Scientist: The target is an arginine transporter from Alphaproteobacteria: MKTFAFAAALAVFSVPVIEAHAGPIESACLRSDRPGASRGLCGCIQNAADLTLTRGDQKQAARFFRDPHEAQEVRQSDRRRDAAFWERYRRFGATAEAFCS

The starting nanobody, numbered sequentially rather than by an antibody scheme, is: QVQLVETGGGLVQPGGSLRLSCTASGFSFGDVYSYWVRQAPGKGLEWLSGISERSGSTSYARSVKGRFTISRDNAKNTLYLQMNSLQPDDTAVYFCVKESLLLPGLDEFGYWGQGTQVTVSS

Backbone model:
């Protein structure tokens, strides 16, 4: 009588980890206290940021999720660089409101 | 329909106190970042204090830190600003603002009350 030994090798899928780095806006959004902070909403906001802001601008905007006081300081700043950033941030905001709300 | 109604303004002497209230309908203050701003005569808007939606953590502008206290009563759906040690340069119209759900600091996508006048004068 032949004995069937079935060695079921569990193939552990070593799926190569494709590192999709969450952008700075998505990461800050997901860590925030804001309602609706979900992968769907935060991803949508990141897509709007990718269309409207440089990576450096995105890093600055991400700080506003952690400390909304910084947004008010930048908005009220007399510095020309801050005023220019704020105009880009407003365009980003208009894009996010149109597509993500 | 989102609405915000500020009350509690008035005339007060220097050193006095007032408590402003903002009652909301159409949303819950526990769900959104909300804040107080003011506008003095001939001046721009000045952000004063904000309160986070879930944790209830608070932030204050330097000009009012230690004198003003923001708080929230979720059962009454009301935001408060306790103002102590008032001085003449605190004279302004005070507004309660609900931030947009999406992004910090963009007042044009937020909802505003009609404002309440605070006058500090001898």
């Amino acid at each position: 009588m032949k004995t069937f030994a079935f060695a079921a090798a569990l193939a552990v899928f070593s799926v190569p980890v494709i590192e999709a780095h969450a952008g700075p806006i998505e990461s800050a959004c997901l860590r925030s206290d804001r309602p609706g902070a979900s992968r769907g909403l935060c991803g949508c906001i990141q897509n709007a940021a990718d269309l409207t802001l440089t990576r450096g601008d995105q890093k600055q905007a991400a700080r506003f999720f952690r400390d909304p006081h910084e947004a008010q300081e930048v908005r009220q700043s007399d510095r020309r660089r801050d005023a220019a950033f704020w105009e880009r941030y407003r365009r980003f905001g208009a894009t996010a409101e149109a597509f993500c709300s | 329909q989102v609405q915000l109604v500020e009350t509690g303004g008035g005339l007060v002497q220097p050193g006095g106190s007032l408590r402003l209230s903002c009652t909301a309908s159409g949303f819950s203050f526990g769900d959104v970042y909300s804040y107080w701003v003011r506008q003095a005569p001939g001046k721009g808007l000045e952000w004063l204090s904000g309160i986070s939606e879930r944790s209830g953590s608070t932030s204050y502008a330097r000009s009012v830190k230690g004198r003003f206290t923001i708080s929230r009563d979720n059962a009454k759906n009301t935001l408060y600003l306790q103002m102590n040690s008032l001085q003449p340069d605190d004279t302004a119209v005070y507004f309660c603002v609900k931030e947009s759900l999406l992004l910090p600091g963009l007042d044009e996508f937020g909802y505003w009350g009609q404002g309440t006048q605070v006058t500090v004068s001898s």

Colleague: Every structure and binding outcome here is a prediction, and none is measured.

Scientist: What does alanine in place of the binder's Tyr33, in CDR1, do?

Colleague: It is predicted to weaken binding. The tyrosine rests against target Pro68, and alanine probably cannot reach that far, but the mutant's placement is too uncertain to tell.

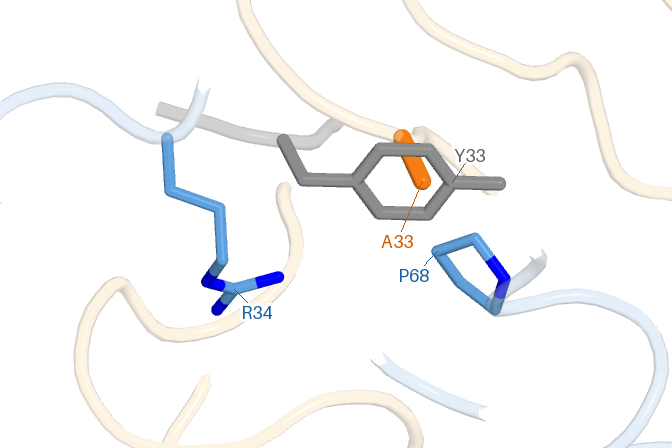
Alanine in place of Tyr33 near target Arg34 and Pro68, with the old side chain gray, the new one orange and target residues blue. Only one of the repeated predictions is pictured each time, with dashes for its possible hydrogen bonds; the text follows the consensus of the predictions, so the two can differ.

Scientist: And tyrosine in place of Gly105, in CDR3?

Colleague: Predicted affinity decreases. Glycine only grazes the target, while tyrosine meets its Pro68, Ala71 and Gln72 and hydrogen-bonds to the Pro68 backbone. However, binder Pro104 and Leu106 lose contact with target Arg34 and Trp86, respectively, so the ring may displace its own loop.

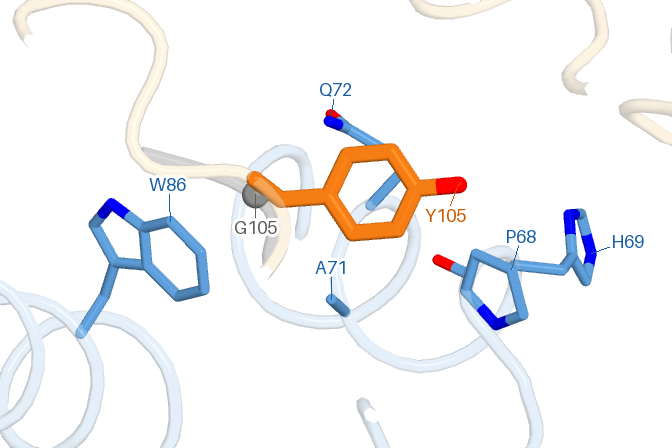
Tyrosine in place of Gly105, with target Pro68, Ala71, Gln72 and Trp86.

Scientist: What about aspartate in place of Glu53 and valine in place of Ser55, both in CDR2?

Colleague: Predicted binding is about the same, so the parent stays. The shorter aspartate gives up packing against target Arg34 and Pro35, and valine cannot make serine's hydrogen bond to target Asp33. Those contacts seem dispensable.

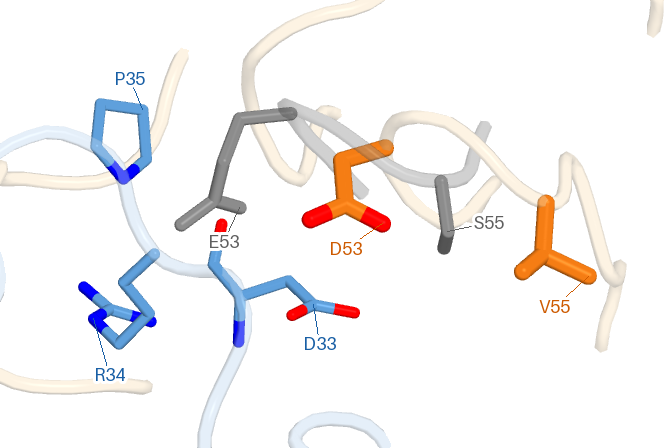
Aspartate in place of Glu53 and valine in place of Ser55, with target Asp33, Arg34 and Pro35.

Scientist: Tryptophan in place of CDR1's Asp31, with threonine in place of Ser55?

Colleague: Predicted affinity holds roughly level, and neither swap is kept. The old contacts with target Pro35 and Asp33 lapse, and neither newcomer finds a steady partner. Binder Val32 gains target Arg34, perhaps offsetting a lost hydrogen bond from binder Ser100 to target Glu97.

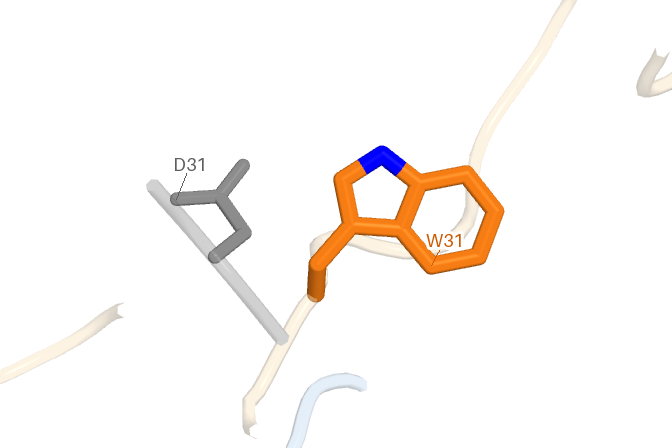
Tryptophan in place of Asp31, with the old binder overlaid on the new pose and no target residue near enough to draw.

Scientist: How does methionine in place of Glu53 fare?

Colleague: It brings a predicted gain and becomes the parent. Its packing shifts from target Arg34 and Pro35 to Asp33 and Arg34, and binder Tyr35 gains a hydrogen bond to target Gln72. A flexible, uncharged chain may suit the acidic Asp33 better than glutamate does.

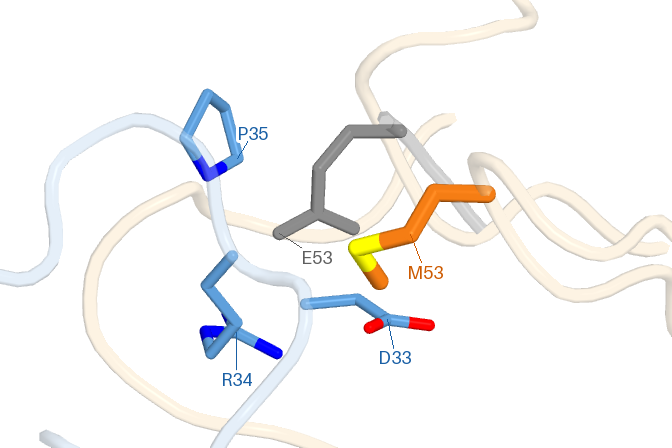
Methionine in place of Glu53, with target Asp33, Arg34 and Pro35.

Scientist: Suppose we put isoleucine in place of Asp31 and asparagine in place of Tyr33?

Colleague: The predicted loss is large. Position 31 skims target Pro35 either way. In this parent, Tyr33 lies against target Pro68 and His69 and hydrogen-bonds to the latter, whereas asparagine hardly reaches the surface. The missing ring is a plausible cause, though this mutant cannot separate the swaps.

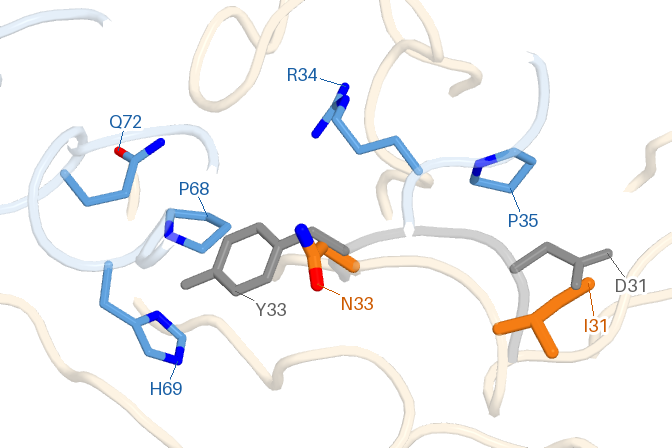
Isoleucine in place of Asp31 and asparagine in place of Tyr33, with target Arg34, Pro35, Pro68 and His69.

Scientist: And histidine in place of Tyr33, alone?

Colleague: Predicted affinity decreases sharply. Histidine merely brushes target Arg34, leaving Pro68 and His69, and binder Tyr35 loses target Gln72. A smaller aromatic ring apparently cannot replace tyrosine's reach and hydroxyl.

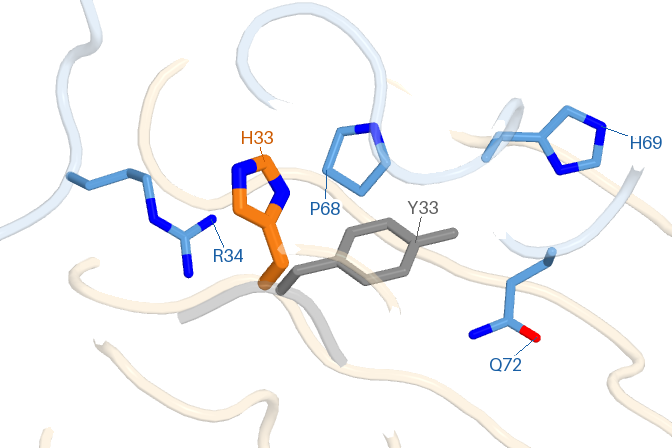
Histidine in place of Tyr33, with target Arg34, Pro68, His69 and Gln72.

Scientist: In CDR3, what about histidine in place of Asp107 with arginine in place of Phe109?

Colleague: Together they are predicted to strengthen binding, and both carry forward. Histidine hydrogen-bonds to target Arg75 where aspartate makes a salt bridge. Arginine gives up phenylalanine's contact with target Gly93 and Ala94 but forms a salt bridge with Glu97. That charge pairing may help, although neither swap is isolated here.

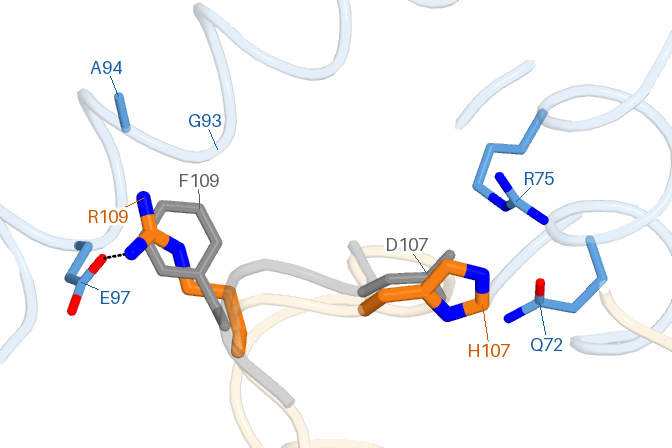
Histidine in place of Asp107 and arginine in place of Phe109, with target Gln72, Arg75 and Glu97.

Scientist: Proline in place of Met53?

Colleague: That gives a large predicted loss. Packing against target Asp33 fades, and binder Ser57 and Ser59 lose hydrogen bonds to target His69 and Glu73. Proline's rigid backbone may distort CDR2.

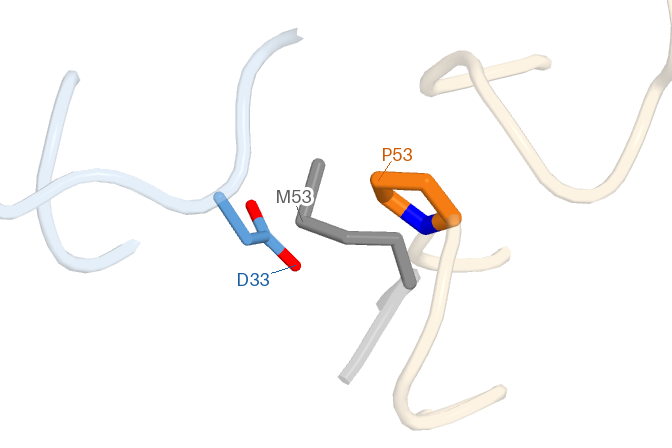
Proline in place of Met53, with target Asp33.

Scientist: What happens with leucine in place of Ser59, further along CDR2?

Colleague: It is predicted to weaken binding greatly. Leucine still touches target His69 but has no hydroxyl to bond with Glu73. This polar patch seems to prefer a small, polar partner.

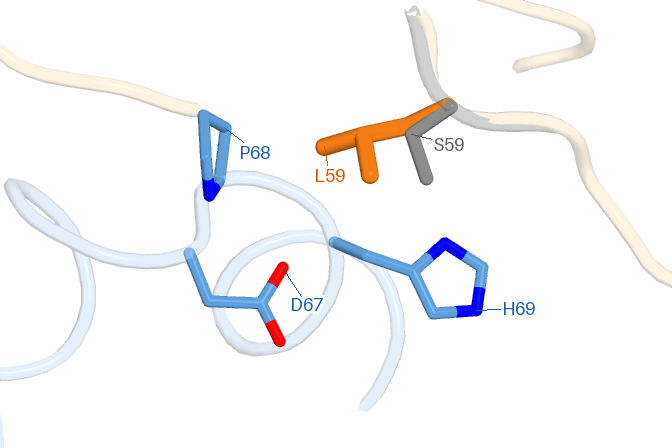
Leucine in place of Ser59, with target Asp67, Pro68 and His69 and the old binder overlaid on the new pose.

Scientist: And isoleucine in place of Leu101, in CDR3?

Colleague: Predicted affinity decreases. Both residues touch target Pro35 and bond through their backbone to Arg34. Only binder Val32's contact with Pro35 disappears, so the contacts leave this largely unexplained.

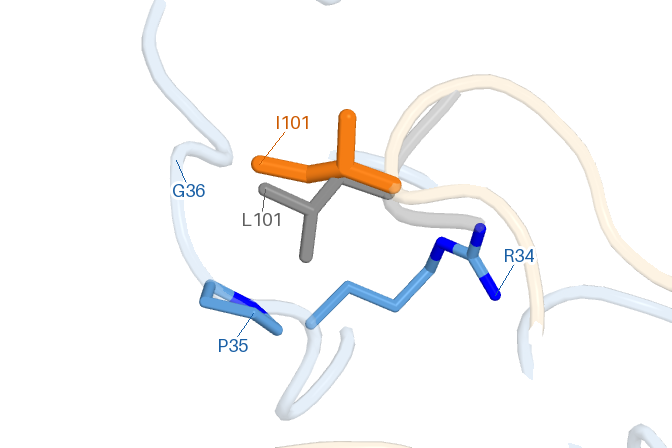
Isoleucine in place of Leu101, with target Arg34, Pro35 and Gly36.

Scientist: What if aspartate goes back in place of His107?

Colleague: Predicted affinity increases, making this mutant the parent. The salt bridge to target Arg75 returns, and binder Tyr35 and the Gly105 backbone also bond to that arginine, which suggests a negative charge suits it. Only Arg109 now distinguishes this design from the earlier Met53 parent, so that swap appears useful itself, even though its packing against target Glu97 is lost.

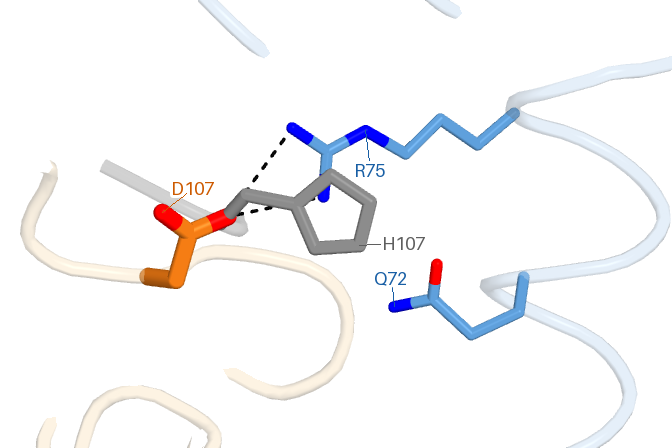
Aspartate in place of His107, with target Gln72 and Arg75.

Scientist: How about asparagine in place of Leu103, also in CDR3?

Colleague: A steep predicted loss follows. Leucine nestles against target Phe65 and Phe92, while asparagine leaves them to bond with the target's Gly93 backbone. A polar amide probably cannot make up for that hydrophobic packing.

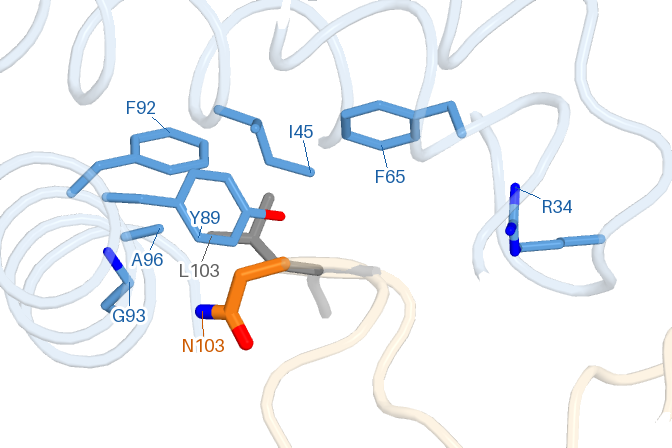
Asparagine in place of Leu103, with target Phe65, Phe92 and Gly93.

Scientist: What does tyrosine in place of Gly105 do in this parent?

Colleague: It is predicted to weaken binding severely. The glycine backbone now hydrogen-bonds to target Gln72 and Arg75, a fit that may leave no room for a ring. The mutant has no reliable modelled position to confirm that.

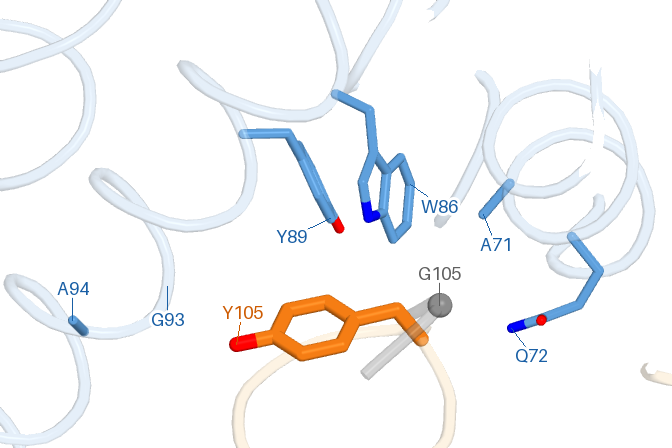
Tyrosine in place of Gly105, with target Ala71, Gln72, Trp86 and Tyr89.

Scientist: And lysine in place of Gly105?

Colleague: Again the predicted loss is large. Lysine reaches target Tyr89, but both backbone hydrogen bonds vanish. Even a flexible side chain seems to upset this part of the loop.

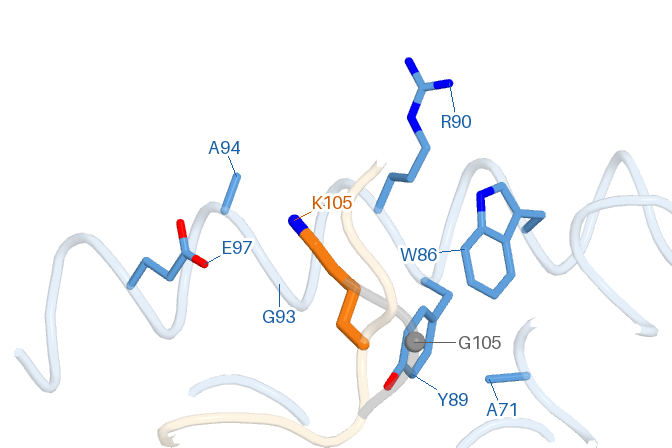
Lysine in place of Gly105, with target Trp86, Tyr89 and Arg90.

Scientist: What about alanine in place of Tyr33 in this parent?

Colleague: Predicted affinity decreases greatly. Alanine keeps none of tyrosine's contacts with target Pro68, His69 and Gln72. Binder Tyr35, Ser57 and Gly105 each lose a hydrogen bond too, suggesting that the ring steadies the wider interface.

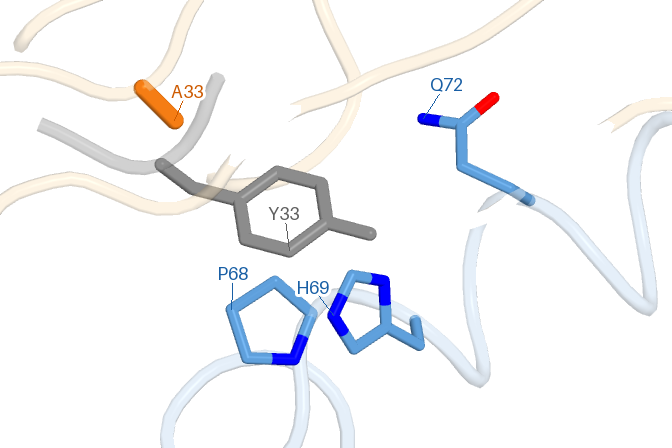
Alanine in place of Tyr33, with target Pro68, His69 and Gln72.

Scientist: Which design comes out best overall?

Colleague: The one with methionine in place of Glu53 and arginine in place of Phe109, a large predicted gain over the start with a confidently modelled interface: QVQLVETGGGLVQPGGSLRLSCTASGFSFGDVYSYWVRQAPGKGLEWLSGISMRSGSTSYARSVKGRFTISRDNAKNTLYLQMNSLQPDDTAVYFCVKESLLLPGLDERGYWGQGTQVTVSS

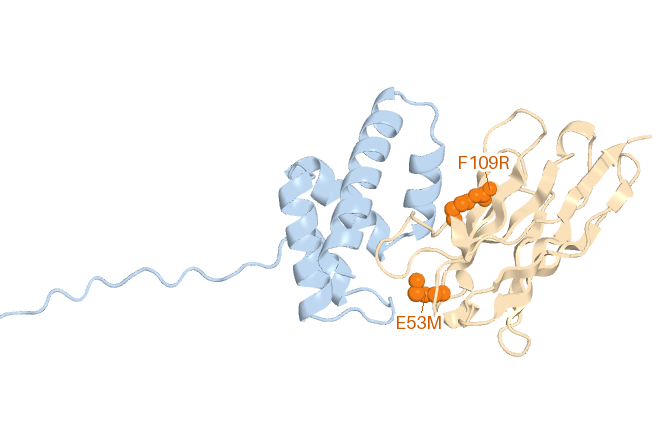
The final complex, with the target pale blue, the binder pale orange and side chains that differ from the start as orange spheres.

Scientist: So what does this target want from a binder?

Colleague: The predictions favor a hydrophobic stretch in CDR3. Binder Leu102 meets target Ile45 and Ala96, while binder Leu103, Pro104 and Leu106 cover the target's aromatic Phe64, Phe65, Trp86, Tyr89 and Phe92. Acids flank that stretch, with binder Glu99 pairing with target Arg34 and binder Asp107 with target Arg75. Glycine at 105 lets the backbone bond directly to the target.

Elsewhere on the binder, they favor tyrosine at 33 against target Pro68 and His69, flexible methionine at 53, small polar serine at 59 and leucine at 101. Arginine is preferred at 109, though the final contacts do not show why. They disfavor shrinking Tyr33, adding bulk at 105, making 103 polar, and putting proline at 53 or leucine at 59.